Mutating a minibinder against a bacterial four-helix bundle protein

The target was a bacterial four-helix bundle protein, or possibly one domain of it.

Target sequence: MDLVEMVYRLTEELPASERWGLTSQMRKAAVSVPSNIAEGYGRKATGEYRHHLSIGRASLLELETQVILSQRLGYFRQGEVDAVLNQVQDISKMLSSLVSKLR

Starting binder sequence: DDDDDDDDEENEELIEKFFDKMLKMIKRAIKIILKEEKDKKVRRLLRAALKYHEKGDYPEAIKLYKKALQ

The two are predicted to dock like this:
């Protein structure tokens, strides 16, 4: 199960009152991660892909913040977010490694 | 025979593998959203994005995907 799928399943547990708040924000952040990273790679020929990979990383950190906030607000039990946060960490480490190797 | 060239080739393979992973994630995300999305305009954009993605036109697929999720 990938990050986007995990976030969609996790946000199904949010109340309907959050549909246009946390649910929408978390899902938007999650779907922006792969699209910004892929867009960054598509700019490889222009020499700007490092910058766009960093934009993808920013989306990932936004998602992480929203997941942690939702947990602190009591919407999720401690174990329910672990899988999502582990995926966030794995992708974040890969992005940092790639960005540091690029000039 | 240049060691720096070998390092550059390894980095490009790593980046390309990561890009392929991201493209697969985009395709899956489109399918997941389509299962739950009720807005006909959004569904139309996502179906178009998926069609372009399957054809390998990733810039157009990403453009339509982002538009659907605005």
């Amino acid at each position: 199960m990938d990050l986007v799928e995990m976030v969609y399943r996790l946000t199904e547990e949010l109340p309907a009152s959050e549909r246009w708040g946390l649910t929408s924000q978390m899902r938007k952040a999650a779907v922006s991660v792969p699209s910004n990273i892929a867009e960054g790679y598509g700019r490889k020929a222009t020499g700007e892909y490092r910058h766009h990979l960093s934009i993808g990383r920013a989306s990932l950190l936004e998602l992480e913040t929203q997941v942690i906030l939702s947990q602190r607000l009591g919407y999720f039990r401690q174990g329910e977010v672990d899988a999502v946060l582990n995926q966030v960490q794995d992708i974040s480490k890969m992005l940092s490694s790639l960005v540091s190797k690029l000039r | 025979d240049d060691d720096d060239d070998d390092d550059d080739e390894e980095n490009e393979e790593l980046i390309e593998k990561f890009f392929d992973k991201m493209l697969k994630m985009i395709k899956r995300a489109i399918k997941i959203i389509l299962k739950e999305e009720k807005d006909k305009k959004v569904r139309r954009l996502l179906r178009a994005a998926l069609k372009y993605h399957e054809k390998g036109d990733y810039p157009e697929a990403i453009k339509l995907y982002k538009k659907a999720l605005q």

All structures and effects on binding described here came from computational prediction, and none from laboratory measurement.

When we introduced D1S into the binder, predicted binding held steady. Neither the aspartate nor the serine at this loop position kept a stable contact with the target, and the starting design remained the running best.

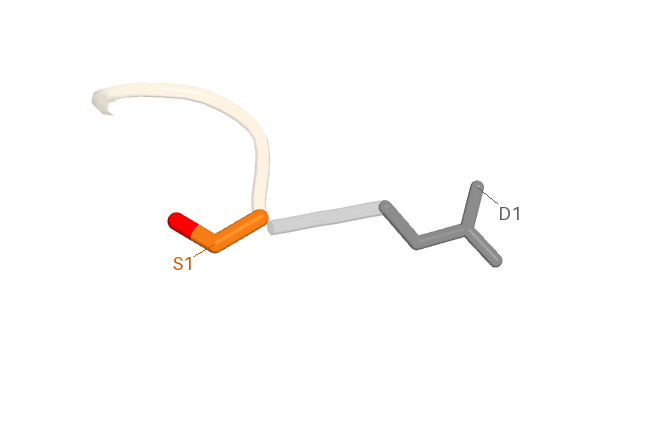
D1S, with the old side chain gray and the new one orange; target residues, blue in close-ups, are too distant to appear here. Throughout, dashed lines are the polar contacts of just the one model drawn; the text follows the consensus of the predictions, so the two can differ.

For the N11E, E12Y and M25K mutant, expected binding was far weaker than the running best's, and no reliable complex emerged. Binder N11 had rested against target K101, binder E12 had formed a salt bridge with target K44, and binder M25 had nestled among target D2, L3, V4 and P34. A lysine in that largely nonpolar patch may have been costly, but so may the loss of the salt bridge.

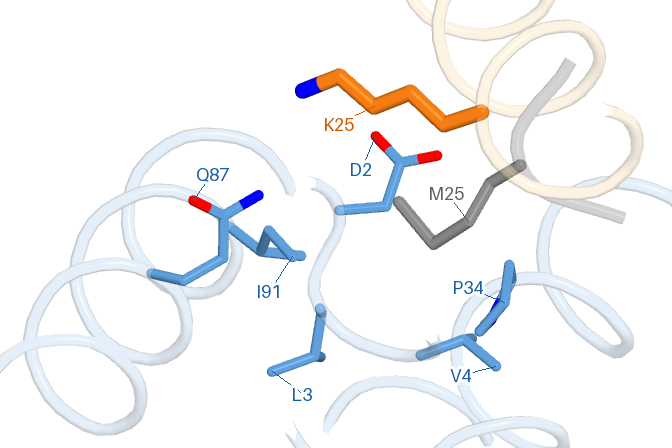
M25K beside target D2, L3, V4 and P34.

Combining F19L, M25H and I32R gave a large predicted affinity loss and left the binder's placement uncertain. Besides replacing M25, this shrank the side chain against target A38 and Y41 and put a charge where isoleucine had met target E5 and Y8. Any of these changes along the binder's first helix could have disturbed the packing.

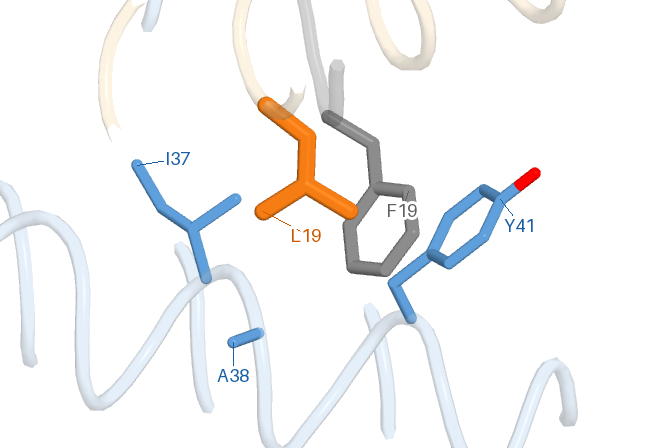
F19L beside target I37, A38 and Y41.

With I15E, R28K and I62V introduced, modelled binding stayed level, and the mutations were not kept. Binder E15 still lay against target Y41 and L98, trading contact with L102 for a salt bridge to K44 and a hydrogen bond to Y49. Binder K28 paired with target E5 as well as D2, while binder V62 shifted from target A38 to S35. Nearby polar partners probably let position 15 accept a charge.

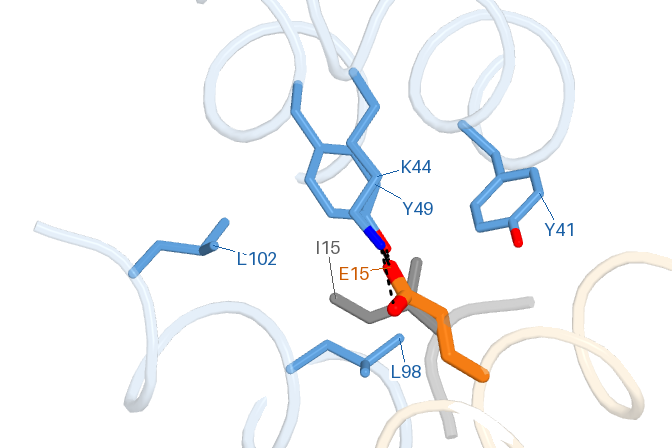
I15E among target Y41, K44, Y49, L98 and L102.

For the L69F mutant, binding was expected to be much weaker than the running best's. The leucine, on the binder's third helix, had touched target V31, whereas the mutant could not be placed with confidence. Both side chains are hydrophobic, so the ring's size or shape was the likely problem.

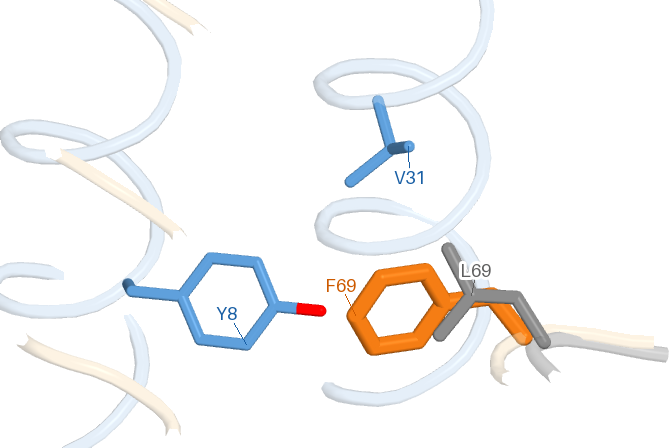
L69F near target Y8 and V31.

F19H produced a large predicted affinity gain and became the running best. The histidine lay against target A38 and Y41 just as phenylalanine had, and binder K66 gained contact with target S35. A smaller, more polar ring may have suited this spot, though the contacts did not explain so large a gain.

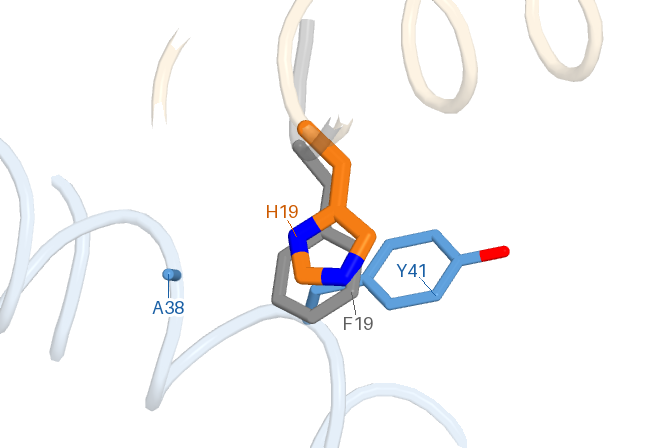
F19H beside target A38 and Y41.

When we added I32W to that design, the prediction was far looser binding. Tryptophan kept the isoleucine's partners, target E5 and Y8. On the third helix, however, binder Y65 lost its hydrogen bond to the backbone of target V31, and both it and binder K66 lost their packing against target S35. The bulky indole may have nudged the binder out of position.

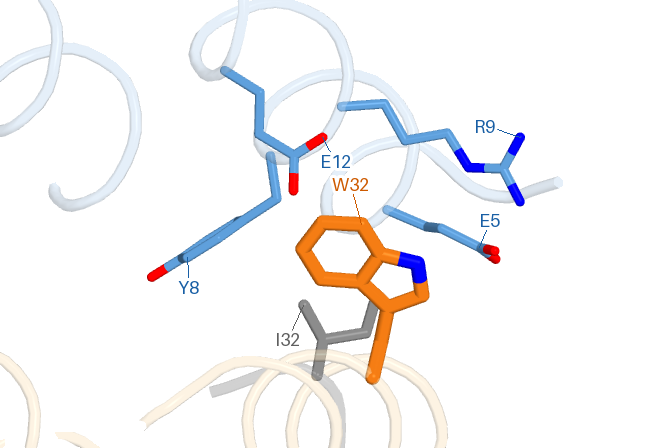
I32W near target E5, Y8, R9 and E12.

For the K21R mutant, expected binding was weaker than the running best's. The lysine, on the first helix, had no lasting partner, while arginine made a hydrogen bond to target Q87 and a salt bridge to D90. Yet binder Y65 and K66 lost the same contacts as with I32W, suggesting that the new bonds came at a price elsewhere.

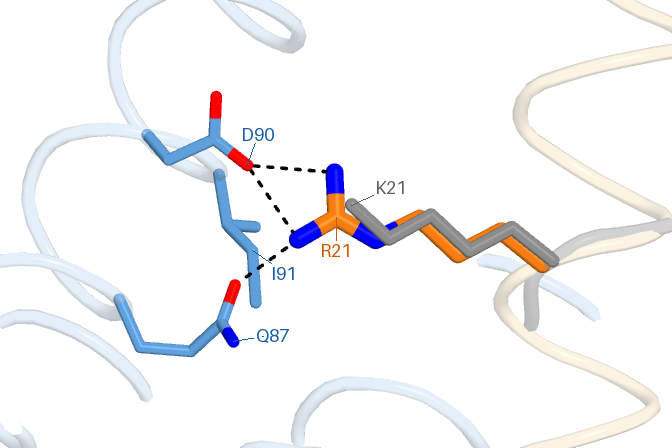
K21R beside target Q87, D90 and I91.

E36I, Y65R and K66R together brought a large predicted affinity loss. Binder I36 reached target Y8 and removed a repulsion with target E12, but gave up a salt bridge to target R27. Binder R65 hydrogen-bonded to target S35 instead of the V31 backbone, and binder R66 lacked the lysine's salt bridge to target E39. The broken charge pairs plausibly outweighed the gains.

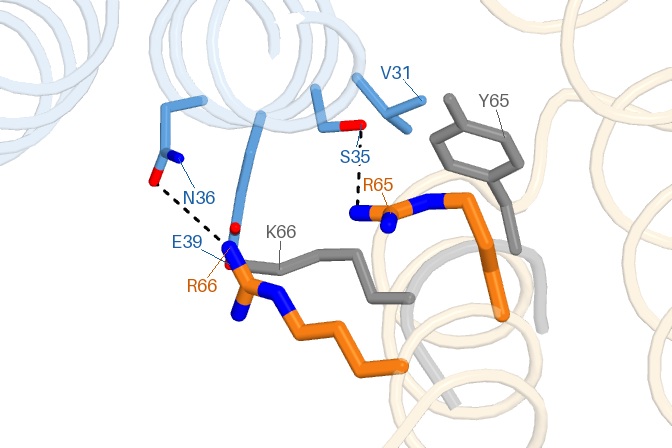
K66R and Y65R with target V31, S35, N36 and E39.

Introducing I26Y, I33V and Y65R loosened predicted binding. Binder Y26 stayed against target P34 and S35, but the shorter V33 only grazed target Y8 and V31, and binder R65 lost the backbone hydrogen bond. Binder H19 also exchanged target A38 for Y49, which suggested a shift in the overall fit.

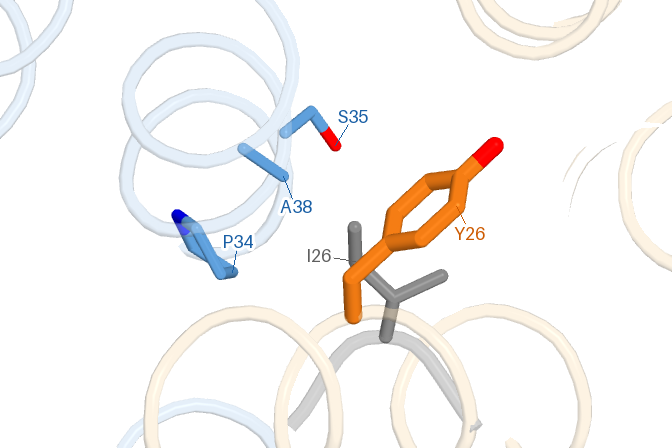
I26Y beside target P34, S35 and A38.

For the N11I, A29I and I33V mutant, computed binding fell far below the running best's, with no dependable binding mode. Isoleucine could not supply the side-chain hydrogen bond from binder N11 to target K101, and it may have been too large where binder A29 had met target V4. Trimming binder I33 could also have reduced packing against target Y8.

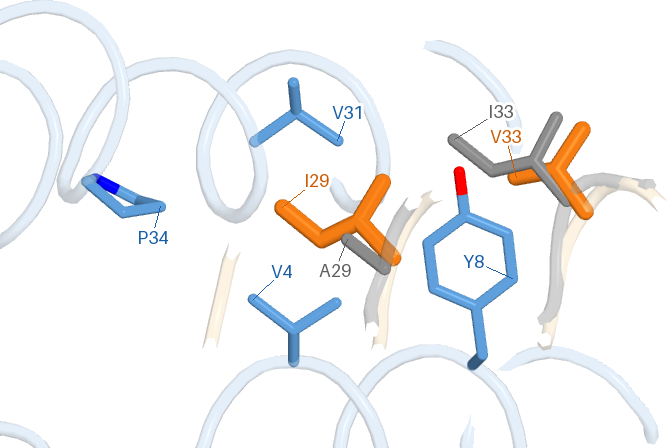
A29I and I33V near target V4, Y8, V31 and P34.

F18Y alone led to a large predicted affinity loss and an unresolved interface. The phenylalanine had sat in a hydrophobic pocket of target I37, I91, M94, L95 and L98. Tyrosine adds only a hydroxyl, which probably found neither room nor a hydrogen-bonding partner there.

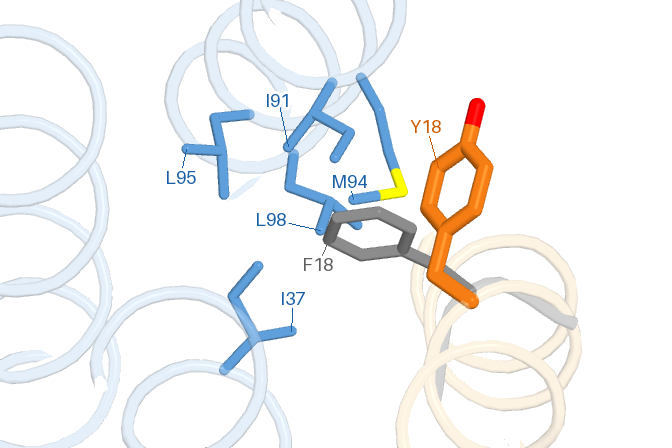
F18Y among target I37, I91, M94, L95 and L98.

When we introduced D2N, K24R and A49S into the binder, modelled binding tightened, and all three joined F19H in the running best. They sat in the opening loop, first helix and second helix, respectively. None touched the target consistently before or after, so the contacts left the gain unexplained.

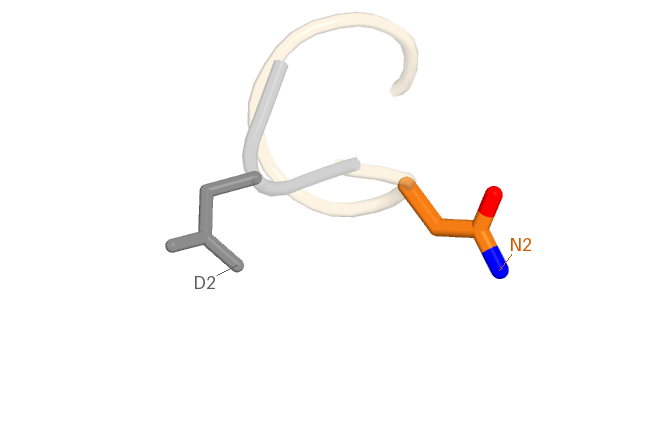
Binder mutation D2N, with the old binder laid onto the new pose and no target residue near enough to draw.

For the F18I, M25W and I62V mutant, expected binding was far weaker than the running best's, and no trustworthy complex formed. Isoleucine branches close to the backbone and may have fitted the hydrophobic pocket poorly, while tryptophan may have crowded target L3, V4 and P34. I62V, which shortened a side chain facing target A38 and E39, seemed less suspect because it had appeared in a neutral mutant.

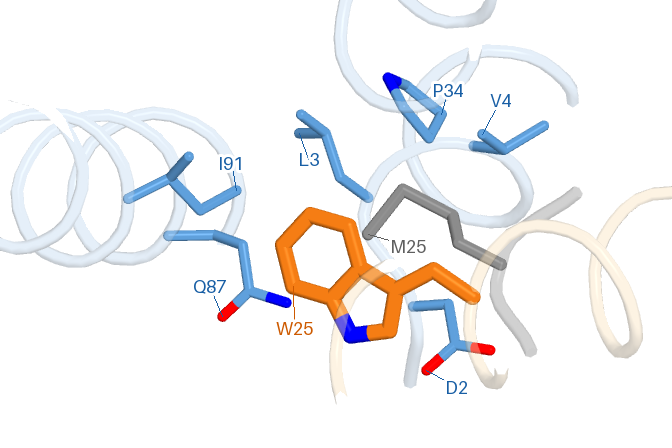
M25W beside target D2, L3, V4 and P34.

D1S, F18L and K21R yielded a predicted affinity gain and were carried forward. Binder L18 kept target I37, M94 and L95 but let go of I91 and L98. Binder R21 now lay against target I91 while bonding to Q87 and D90. Binder E16 also gained a hydrogen bond to target Y41, and binder K17 reached target M94. Since K21R alone had hurt, the smaller leucine may have helped the arginine settle, although the rest of the binder had changed too.

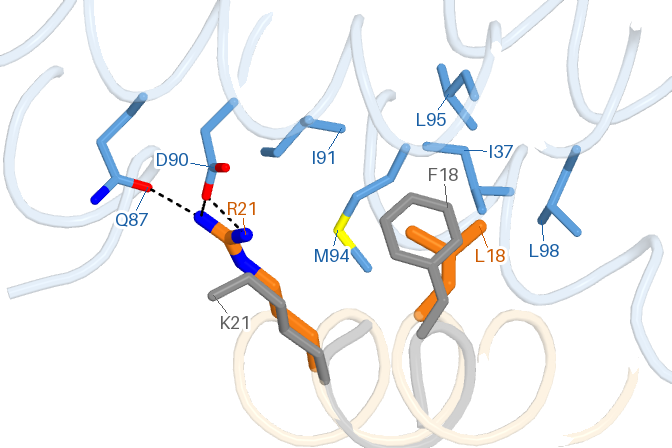
F18L and K21R among target I37, Q87, D90, I91, M94, L95 and L98.

With L14Y, A29P and K66L introduced, predicted binding became far looser and the binder's position doubtful. Tyrosine enlarged a side chain that had leaned on target M94 and L98, and leucine could not replace the salt bridge from binder K66 to target E39. Proline, lacking a backbone amide hydrogen, may also have kinked the first helix opposite target V4.

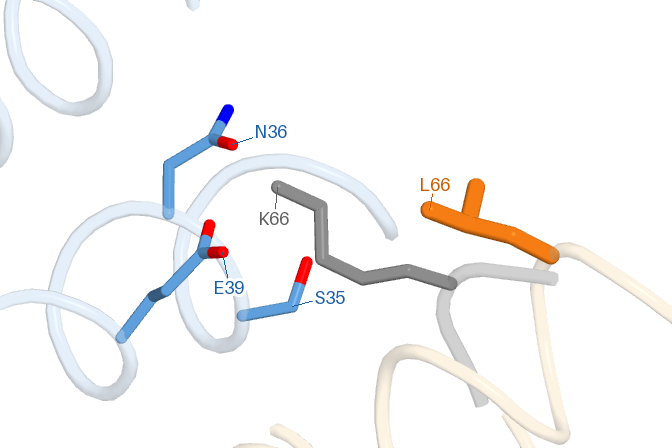
K66L laid onto the earlier design's pose, near target S35, N36 and E39.

For the D3G, D7M and E16K mutant, expected binding was on par with the running best's, which stayed unchanged. Binder positions 3 and 7 had no stable target contact either way. Binder K16 merely brushed target Y41, so the glutamate's hydrogen bond there appeared dispensable.

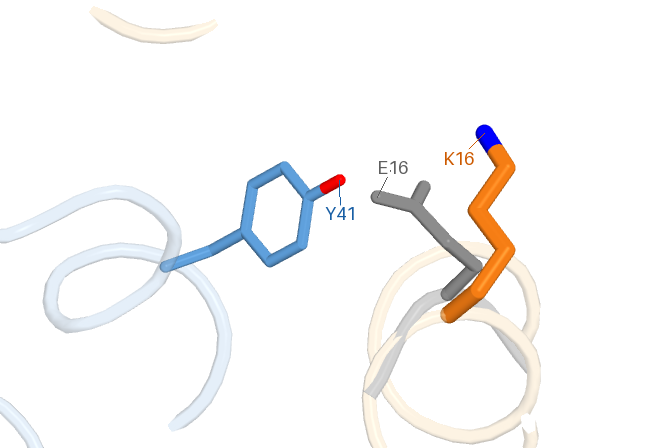
E16K beside target Y41.

I15A left predicted affinity about the same and was not kept. Alanine still touched target Y41, Y49 and L98, although binder E16 lost its hydrogen bond to target Y41. As the earlier glutamate had suggested, position 15 did not seem to need a large hydrophobic side chain.

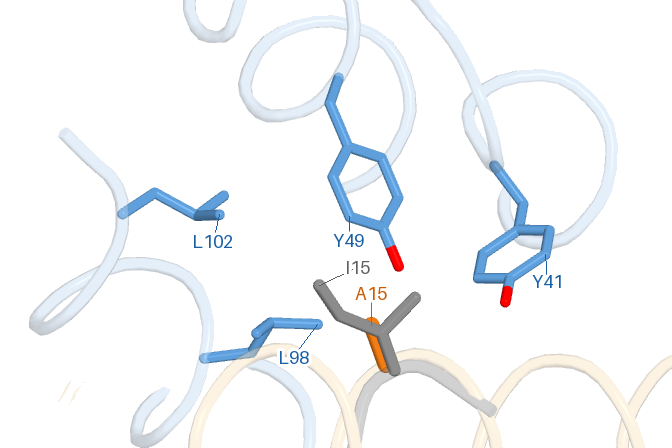
I15A among target Y41, Y49, L98 and L102.

When we introduced M25H, I32V and Y65V, the prediction was much looser binding, without a credible docked arrangement. Histidine brought polarity to the patch around target L3 and V4. The valines shortened the side chain facing target E5 and Y8 and removed the tyrosine that had bonded to the backbone of target V31. Their separate effects could not be told apart.

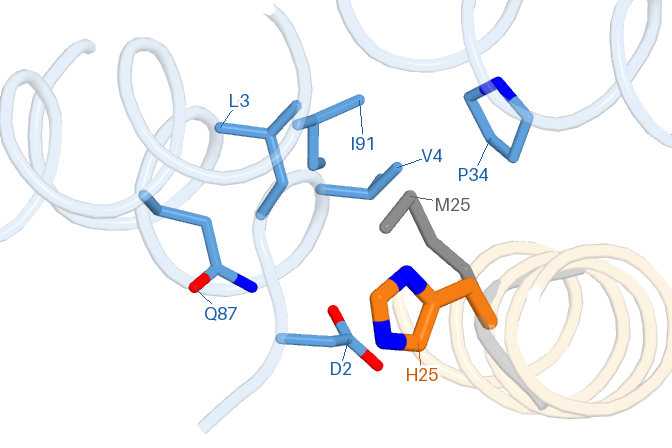
M25H beside target D2, L3, V4 and P34.

The best design overall carried D1S, D2N, F18L, F19H, K21R, K24R and A49S. It was predicted to bind far better than the starting design, through a confidently modelled interface.

Final binder sequence: SNDDDDDDEENEELIEKLHDRMLRMIKRAIKIILKEEKDKKVRRLLRASLKYHEKGDYPEAIKLYKKALQ

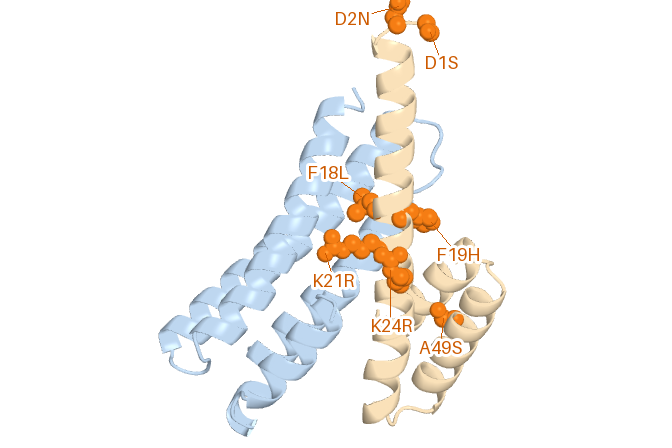
The final complex, with the target pale blue, the binder pale orange and the side chains that differ from the start as orange spheres.

The predictions favored a binder whose first helix laid modestly sized nonpolar side chains along the target. Binder L18 met target I37, M94 and L95; binder M22, M25 and I26 gathered around target P34; and binder A29 and I32 faced target V4 and Y8, respectively. Histidine at binder position 19, against target A38 and Y41, was the only improvement traced to a single mutation. Binder positions 15 and 16 were forgiving.

Around that core, the favored design paired binder R28 with target D2 and E5, binder E36 with target R27, and binder K66 with target E39, while binder Y65 bonded to the backbone of target V31. Binder R21 reached target D90, but was favored only in the combination that included F18L.

The predictions argued most directly against tyrosine at binder position 18, tryptophan at 32 and phenylalanine at 69. Every mutant that replaced binder M25, A29, Y65 or K66 also fared worse, which favored keeping them, though none was changed on its own.